Nanobody designs against a DUF4269 domain-containing protein

The target is a DUF4269 domain-containing protein from Paenibacillus zeisoli.

Target sequence: MTVLNPFDPLLVGTVPIEIDLPTSDLDIICHFQDAMIFRDFLIQEYSKYKDFSVKSTVVDSIERVVCYFTYGKWMVEIFGQPKSTFQQNGYKHMIIEYRILSLLGIKAKKRIIELKSRGIKTEPAFGHLLKIQGDPYKVLLEMYQWNEEQLQEYLRFISIDCD

Starting nanobody, numbered sequentially along the chain: QVQLQESGGGLVQAGGSLRLSCAASGSTFTPNIMGWYRQAPGKLRELVAAITKGGGTDYADSVKGRFTISRDNAKNTVYLQMNSLKAEDTAVYYCNALHFDFSGLEEYWGQGTQVTVSS

This is the structural model for those sequences.
Amino acid sequence: MTVLNPFDPLLVGTVPIEIDLPTSDLDIICHFQDAMIFRDFLIQEYSKYKDFSVKSTVVDSIERVVCYFTYGKWMVEIFGQPKSTFQQNGYKHMIIEYRILSLLGIKAKKRIIELKSRGIKTEPAFGHLLKIQGDPYKVLLEMYQWNEEQLQEYLRFISIDCD
Amino acid sequence: QVQLQESGGGLVQAGGSLRLSCAASGSTFTPNIMGWYRQAPGKLRELVAAITKGGGTDYADSVKGRFTISRDNAKNTVYLQMNSLKAEDTAVYYCNALHFDFSGLEEYWGQGTQVTVSS
């Protein structure tokens, strides 16, 4: 993380909110100003690691750079975009997931871990927990915009079955 | 134990300026995110501005162009420069900090400082 400081790094995903599995990745999101500088930096710092790869793409005129490598037992993903890490979906999903778990408590955390152990991805697992109709990735982003009262009211009626 | 201490609130006339400060003490780390929330009487608490350790910022639409958030990581202090204040900015302003790493996510709140904008 320290060497990434010029790119405003945030550790996101399941580890910080304690719903990771033994097989979970480490996900780091970054903000870059210049995709080629960021790509060259990733190669310089991380190409020595096992399974290193880096990919540059352009989607909707937005440059994206992602690298993967193995560090110890962890598969690491570093993902960069030319926008603030606050505005990236990885941050927003982690924050709303954290808020939901904080409000619903340990039973919800155990249920999410159980669903994920069956091969369900994190956002779909929250979709199942909350009985979301439609795309859980989009619905969770909408919930991210809710204030605390709106979220508490929605969650008041969620029943968690821990079988 | 981490404590957040706000300062700089008070009474100001519409169109005026205030600068809020919040220092994090008792911390062995630099929080990943620091920011400001506000709550007016009878209203819900809302985000005003947030800033990452690396300087990335986020602002509520209602304050964009008028408020500026900044931080001094060496002092674990976040600032909110509030210009062109309006009556609707009257609220208790709360400092907030988030830290997350392999140990998990921790959230901290200050006790709040009153900002009152008179017409």
């Amino acid at each position: 993380m320290t060497v990434l400081n010029p790119f405003d790094p945030l550790l996101v995903g399941t580890v910080p909110i304690e719903i990771d599995l033994p097989t979970s990745d480490l996900d780091i999101i970054c903000h870059f100003q210049d995709a080629m500088i960021f790509r060259d930096f990733l190669i310089q710092e991380y190409s020595k690691y096992k399974d290193f790869s880096v990919k540059s793409t352009v989607v909707d005129s937005i440059e994206r750079v992602v690298c993967y490598f193995t560090y110890g037992k962890w598969m690491v993903e570093i993902f960069g975009q030319p926008k603030s890490t606050f505005q990236q979906n990885g941050y927003k999903h982690m924050i709303i997931e954290y808020r939901i778990l904080s409000l619903l408590g340990i039973k919800a955390k155990k249920r999410i871990i159980e669903l994920k152990s069956r091969g369900i991805k994190t956002e779909p697992a929250f979709g199942h927990l909350l009985k979301i109709q439609g795309d859980p990735y989009k619905v969770l982003l909408e919930m991210y915009q809710w204030n605390e009262e709106q979220l508490q009211e929605y969650l008041r009626f969620i029943s968690i079955d821990c079988d | 134990q981490v404590q957040l201490q706000e300062s700089g609130g008070g009474l100001v006339q519409a169109g005026g300026s205030l600068r809020l400060s919040c220092a994090a003490s008792g911390s062995t780390f630099t929080p990943n995110i620091m920011g400001w929330y506000r709550q007016a009487p009878g209203k819900l608490r809302e985000l005003v501005a947030a800033i990452t350790k690396g300087g990335g910022t986020d602002y509520a639409d209602s304050v964009k162009g008028r408020f500026t958030i900044s931080r001094d990581n060496a002092k674990n202090t976040v600032y909110l420069q509030m210009n062109s204040l309006k009556a609707e900015d009257t609220a208790v302003y709360y400092c907030n900090a988030l830290h997350f790493d392999f140990s998990g996510l921790e959230e901290y709140w200050g006790q709040g400082t009153q900002v009152t904008v008179s017409s």

All structures and binding outcomes here are computer predictions, not measurements.

The first design is I51→Y + F100→S + L105→D. In CDR2, I51 grazes target F86. In CDR3, F100 packs against target L10, L11 and M94, while L105 rests on target Y98 and forms a backbone-to-backbone hydrogen bond with target P16. The design ranks far worse than the start and has no reliable pose. Putting polar side chains in place of hydrophobic ones probably strips away packing, though no single mutation can be blamed.

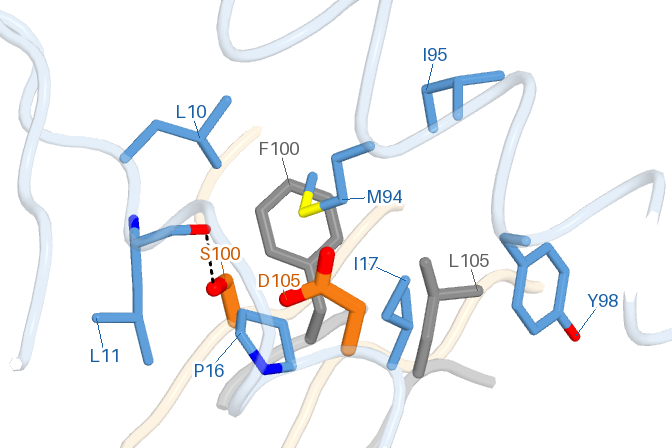
F100→S and L105→D near target L10, L11, P16, M94 and Y98, with old side chains gray, new ones orange and target residues blue. These views use one predicted model apiece and draw its polar contacts as dashes; the discussion ignores those that don't recur across predictions.

L105→F alone puts an aromatic ring in place of the leucine beside target P16 and Y98. It is a poorer predicted binder than the start. The model cannot place it confidently, so contacts do not explain the loss.

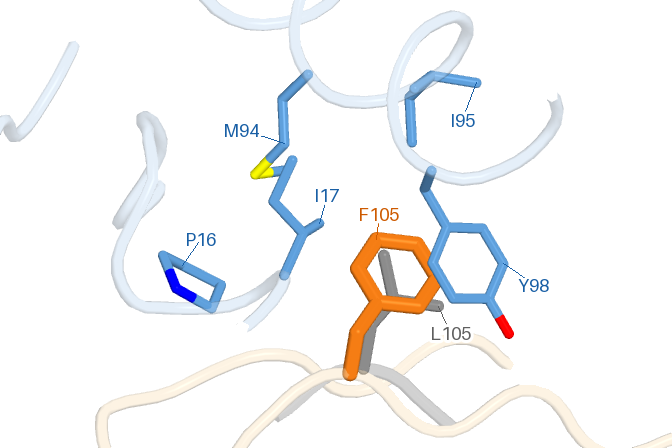
L105→F with target P16, I17, M94, I95 and Y98.

F102→V + L105→F + E107→I lies entirely in CDR3. Besides the leucine on target Y98, it replaces F102, which packs on target L11 and L26, and E107, which brushes Y98. The calculation strongly disfavors it and leaves the pose uncertain. Valine may be too short to fill the space at 102, but the other mutations could contribute.

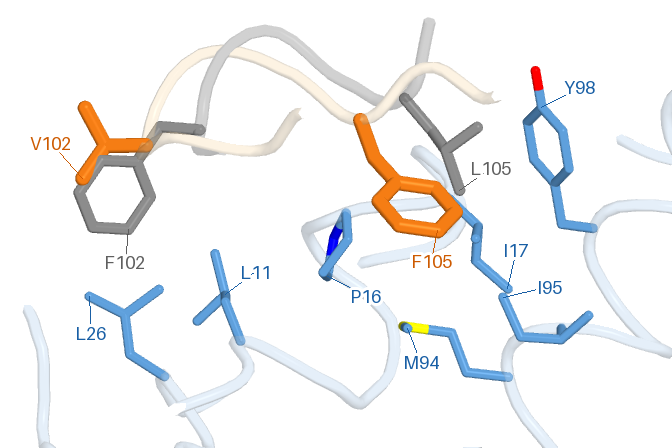
L105→F and F102→V near target L11, P16, L26 and Y98.

E107→L changes only the glutamate at the edge of target Y98. This ranks far worse, with no dependable pose. So light a contact hardly accounts for the drop; the position may need a polar residue facing solvent or supporting the loop.

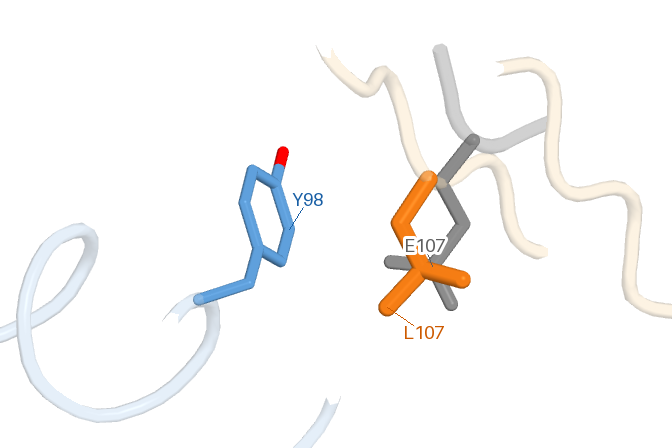
E107→L beside target Y98.

Next comes D58→F + F100→R + G104→V. D58 in CDR2 lies against target F86, F100 covers target L10, L11 and M94, and G104 skims target P16 and E18. The set is predicted to destabilize the complex greatly, and its placement is unresolved. Arginine brings charge to a hydrophobic patch and valine restricts the backbone, either of which could be costly.

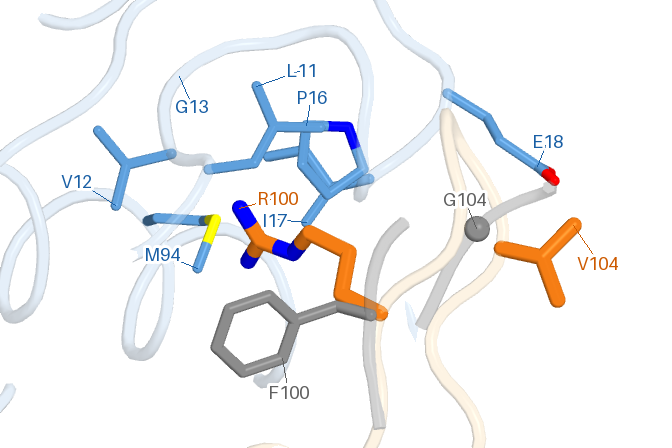
F100→R and G104→V laid onto the earlier design's pose, near target L11, P16, E18 and M94.

In I33→T + T57→S + F100→L, the CDR1 isoleucine packs on target F86 and Y91, T57 in CDR2 lightly touches target S84 and F86, and F100 sits on target L10, L11 and M94. The result is a much poorer predicted binder without a trustworthy pose. Every side chain shrinks, so lost hydrophobic coverage is a plausible cause.

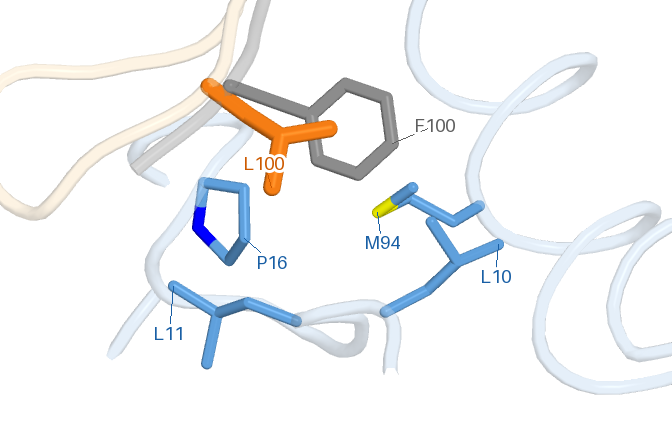
F100→L with target L10, L11, P16 and M94.

A50→Y + T52→F + T57→I adds bulk to CDR2. A50 and T52 both pack on target F86, T52 also packs against and hydrogen bonds to target D8, and T57 grazes target S84 and F86. It ranks far below the start and cannot be docked with confidence. Phenylalanine lacks threonine's hydroxyl, and the new rings may crowd target F86.

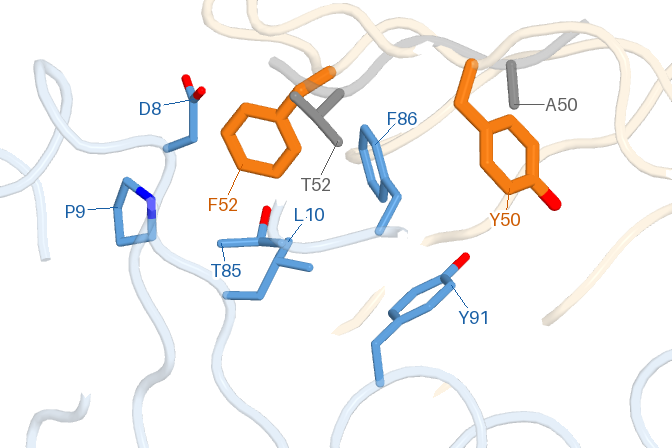
T52→F and A50→Y near target D8, T85, F86 and Y91.

T57→H, on its own, replaces the threonine that just reaches target S84 and F86. It is heavily disfavored by the calculation, and no clear pose emerges. The faint original contacts offer little explanation, though threonine may help hold the shape of CDR2.

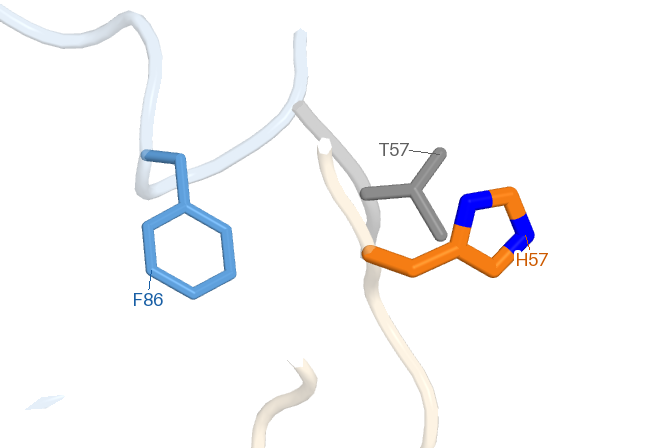
T57→H beside target F86.

T52→M + D58→Y + L105→I alters the hydrogen-bond partner of target D8, the aspartate against target F86 and the leucine on target Y98. The design ranks worse, and its pose is in doubt. Methionine cannot replace the hydroxyl's bond to D8, which is one possible reason among several.

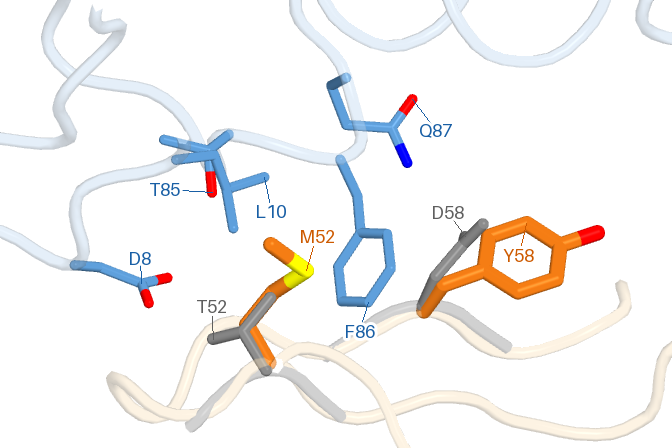
T52→M and D58→Y laid onto the earlier design's pose, near target D8, T85, F86 and Q87.

The next design is K53→S + F102→I + L105→F. K53 in CDR2 has no lasting target contact, F102 lies on target L11 and L26, and L105 meets target P16 and Y98. This is a far better predicted binder and becomes the best design so far, with all three mutations carried forward. S53 also stays clear of the target, while I102 keeps target L26 and trades L11 for V15. F105 retains the backbone bond to target P16 and the packing on Y98, and extends to target I17 and I95, bridging a loop and a helix. Since L105→F alone ranks worse, the ring appears to depend on its companions. Perhaps isoleucine at 102 lets CDR3 settle differently, but a role for S53 cannot be excluded.

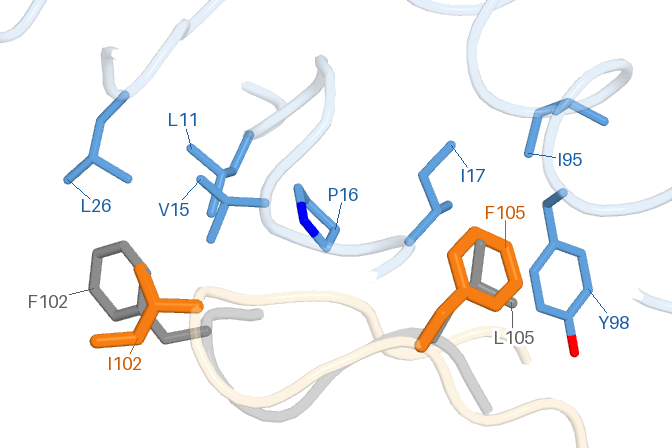
L105→F and F102→I with target V15, P16, I17, L26, I95 and Y98.

On this new background comes D58→F + D101→M + G104→F. D58 contacts target F86; in CDR3, D101 brushes target L11 and P16, and G104 brushes target P16 and E18. It ranks far worse than the best design so far and yields no credible pose. The added hydrophobic bulk may not fit, or may distort CDR3.

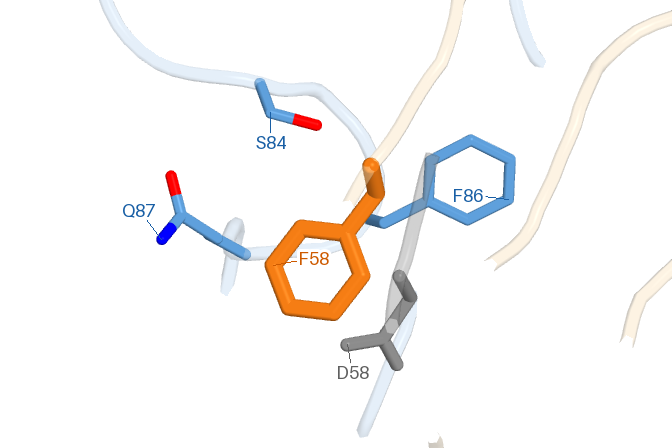
D58→F near target S84, F86 and Q87.

G56→E replaces a CDR2 glycine in marginal contact with target D8 and F86. The calculation disfavors it by a wide margin, leaving the binding mode uncertain. Glutamate could repel target D8, or the turn may need glycine's flexibility.

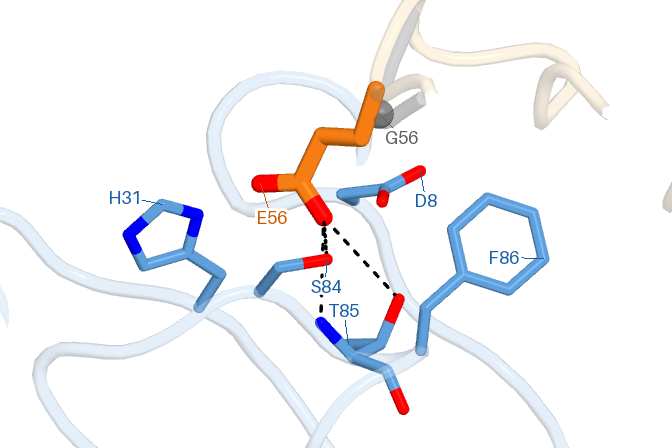
G56→E near target D8, H31, S84, T85 and F86.

A50→F + F100→S + E107→L changes the alanine against target F86, the ring on target L10, L11 and M94, and the glutamate near target Y98. It is a much poorer predicted binder that the model cannot position reliably. E107→L is harmful by itself in the starting design, and crowding at 50 or lost packing at 100 may add to that.

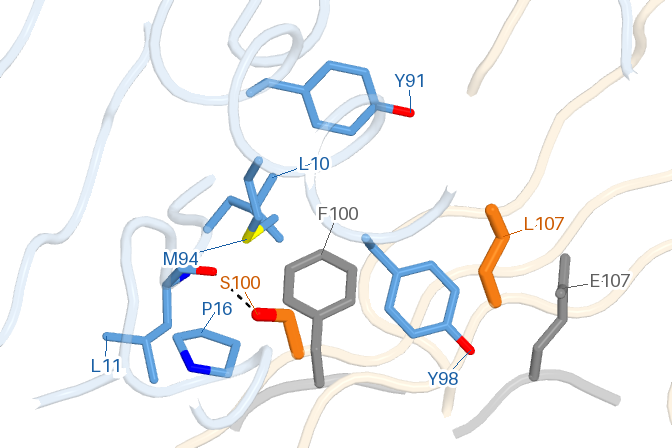
F100→S and E107→L near target L10, L11, M94 and Y98.

I33→L swaps the residue on target F86 and Y91 for its isomer. This is predicted to destabilize the complex severely, and no pose is well supported. Size and hydrophobicity are essentially unchanged, so isoleucine's particular shape probably matters against these rings.

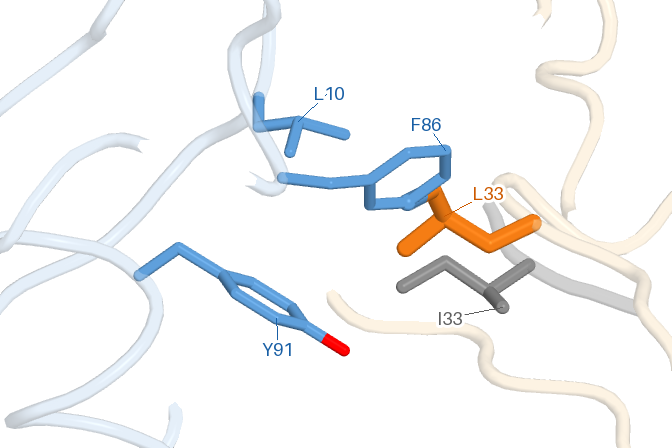
I33→L with target L10, F86 and Y91.

G104→P replaces the CDR3 glycine that skims target P16 and E18. The design ranks far worse and lacks a settled pose. Proline may force a backbone shape that disrupts the neighboring hydrogen bond between binder F105 and target P16.

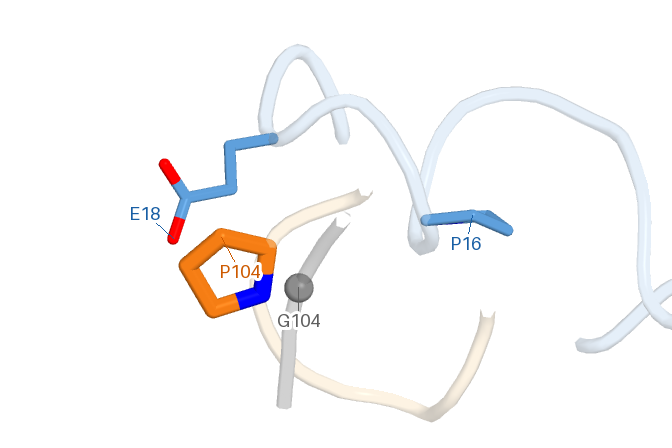
G104→P beside target P16 and E18.

N32→S shortens a CDR1 residue that only grazes target L10. It is favored by the calculation and is carried forward in a new best design so far. S32 makes no persistent target contact, but binder F105 now also packs on target M94. The benefit therefore seems indirect, perhaps because a smaller side chain lets the loops seat more closely.

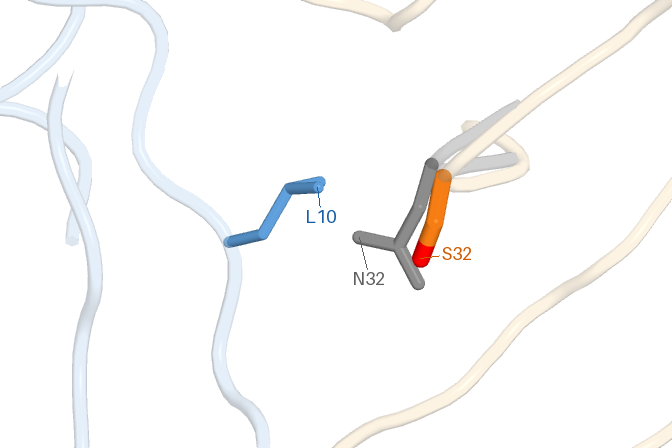
N32→S near target L10.

G54→N changes a CDR2 glycine that bonds to target D8 through its backbone in the starting design but only brushes it in the best design so far. This is a far poorer predicted binder. N54 does pack against target N5, so the contacts alone do not explain the loss; the side chain may shift the turn beside D8.

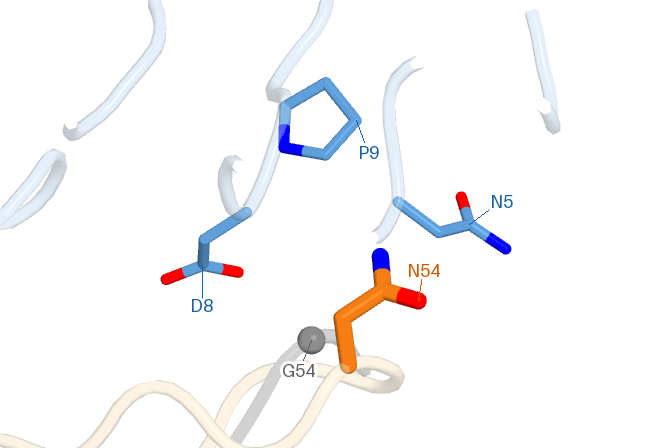
G54→N with target N5, D8 and P9.

In T52→S + G104→L + F105→I, T52 bonds to target D8 and packs on D8 and F86, G104 lies close to target P16 and E18, and F105 spans target P16, I17, M94, I95 and Y98. The calculation strongly disfavors the combination and finds no convincing pose. Serine keeps a hydroxyl but loses a methyl, leucine constrains the loop and isoleucine covers less than the ring, so any of them could be responsible.

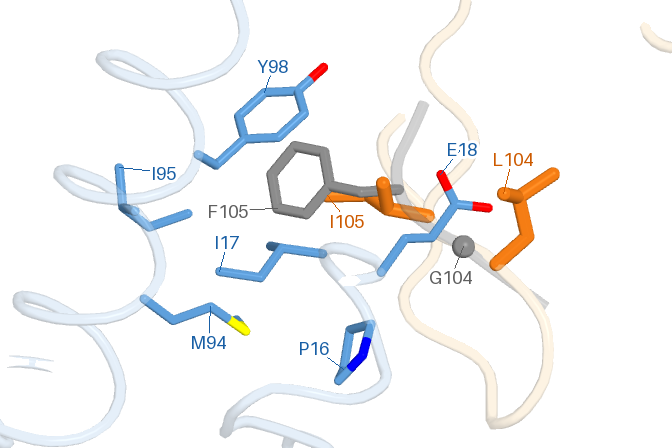
F105→I and G104→L near target P16, I17, E18, M94, I95 and Y98.

The best design overall carries N32→S + K53→S + F102→I + L105→F. It ranks far better than the start, and its predicted interface is moderately confident.

Final sequence: QVQLQESGGGLVQAGGSLRLSCAASGSTFTPSIMGWYRQAPGKLRELVAAITSGGGTDYADSVKGRFTISRDNAKNTVYLQMNSLKAEDTAVYYCNALHFDISGFEEYWGQGTQVTVSS

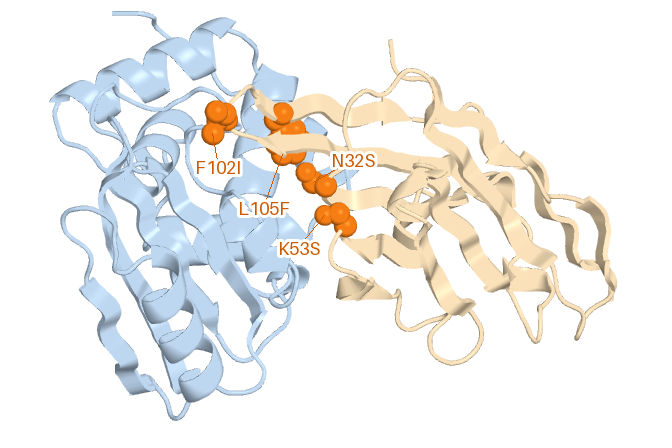
The final complex, with the target pale blue, the binder pale orange and side chains that differ from the start as orange spheres.

The predictions favor a closely fitted hydrophobic CDR3. Binder F100 covers target L10, L11, Y91 and M94, and I102 meets target V15 and L26. F105 packs on target I17, M94, I95 and Y98 while its backbone bonds to target P16. That ring is favored only in the company of I102 and S53, so these are best kept together, along with the small serine at 32.

Around target F86, the predictions favor isoleucine at binder position 33, which also reaches target Y91, and compact residues at A50, T52 and D58, with the threonine hydrogen bonding to target D8. In the framework, L44 packs on target N147 and R45 forms a salt bridge with target E148, though neither is tested by mutation.

Every design that replaces F100 or puts an aromatic ring at 50, 52 or 58 ranks worse, although always alongside other mutations. Single mutations give firmer warnings: I33→L, G54→N, G56→E, T57→H, G104→P and E107→L are all strongly disfavored. Most of these positions make only slight contact with the target, so a light touch should not be read as room for a larger or more hydrophobic side chain.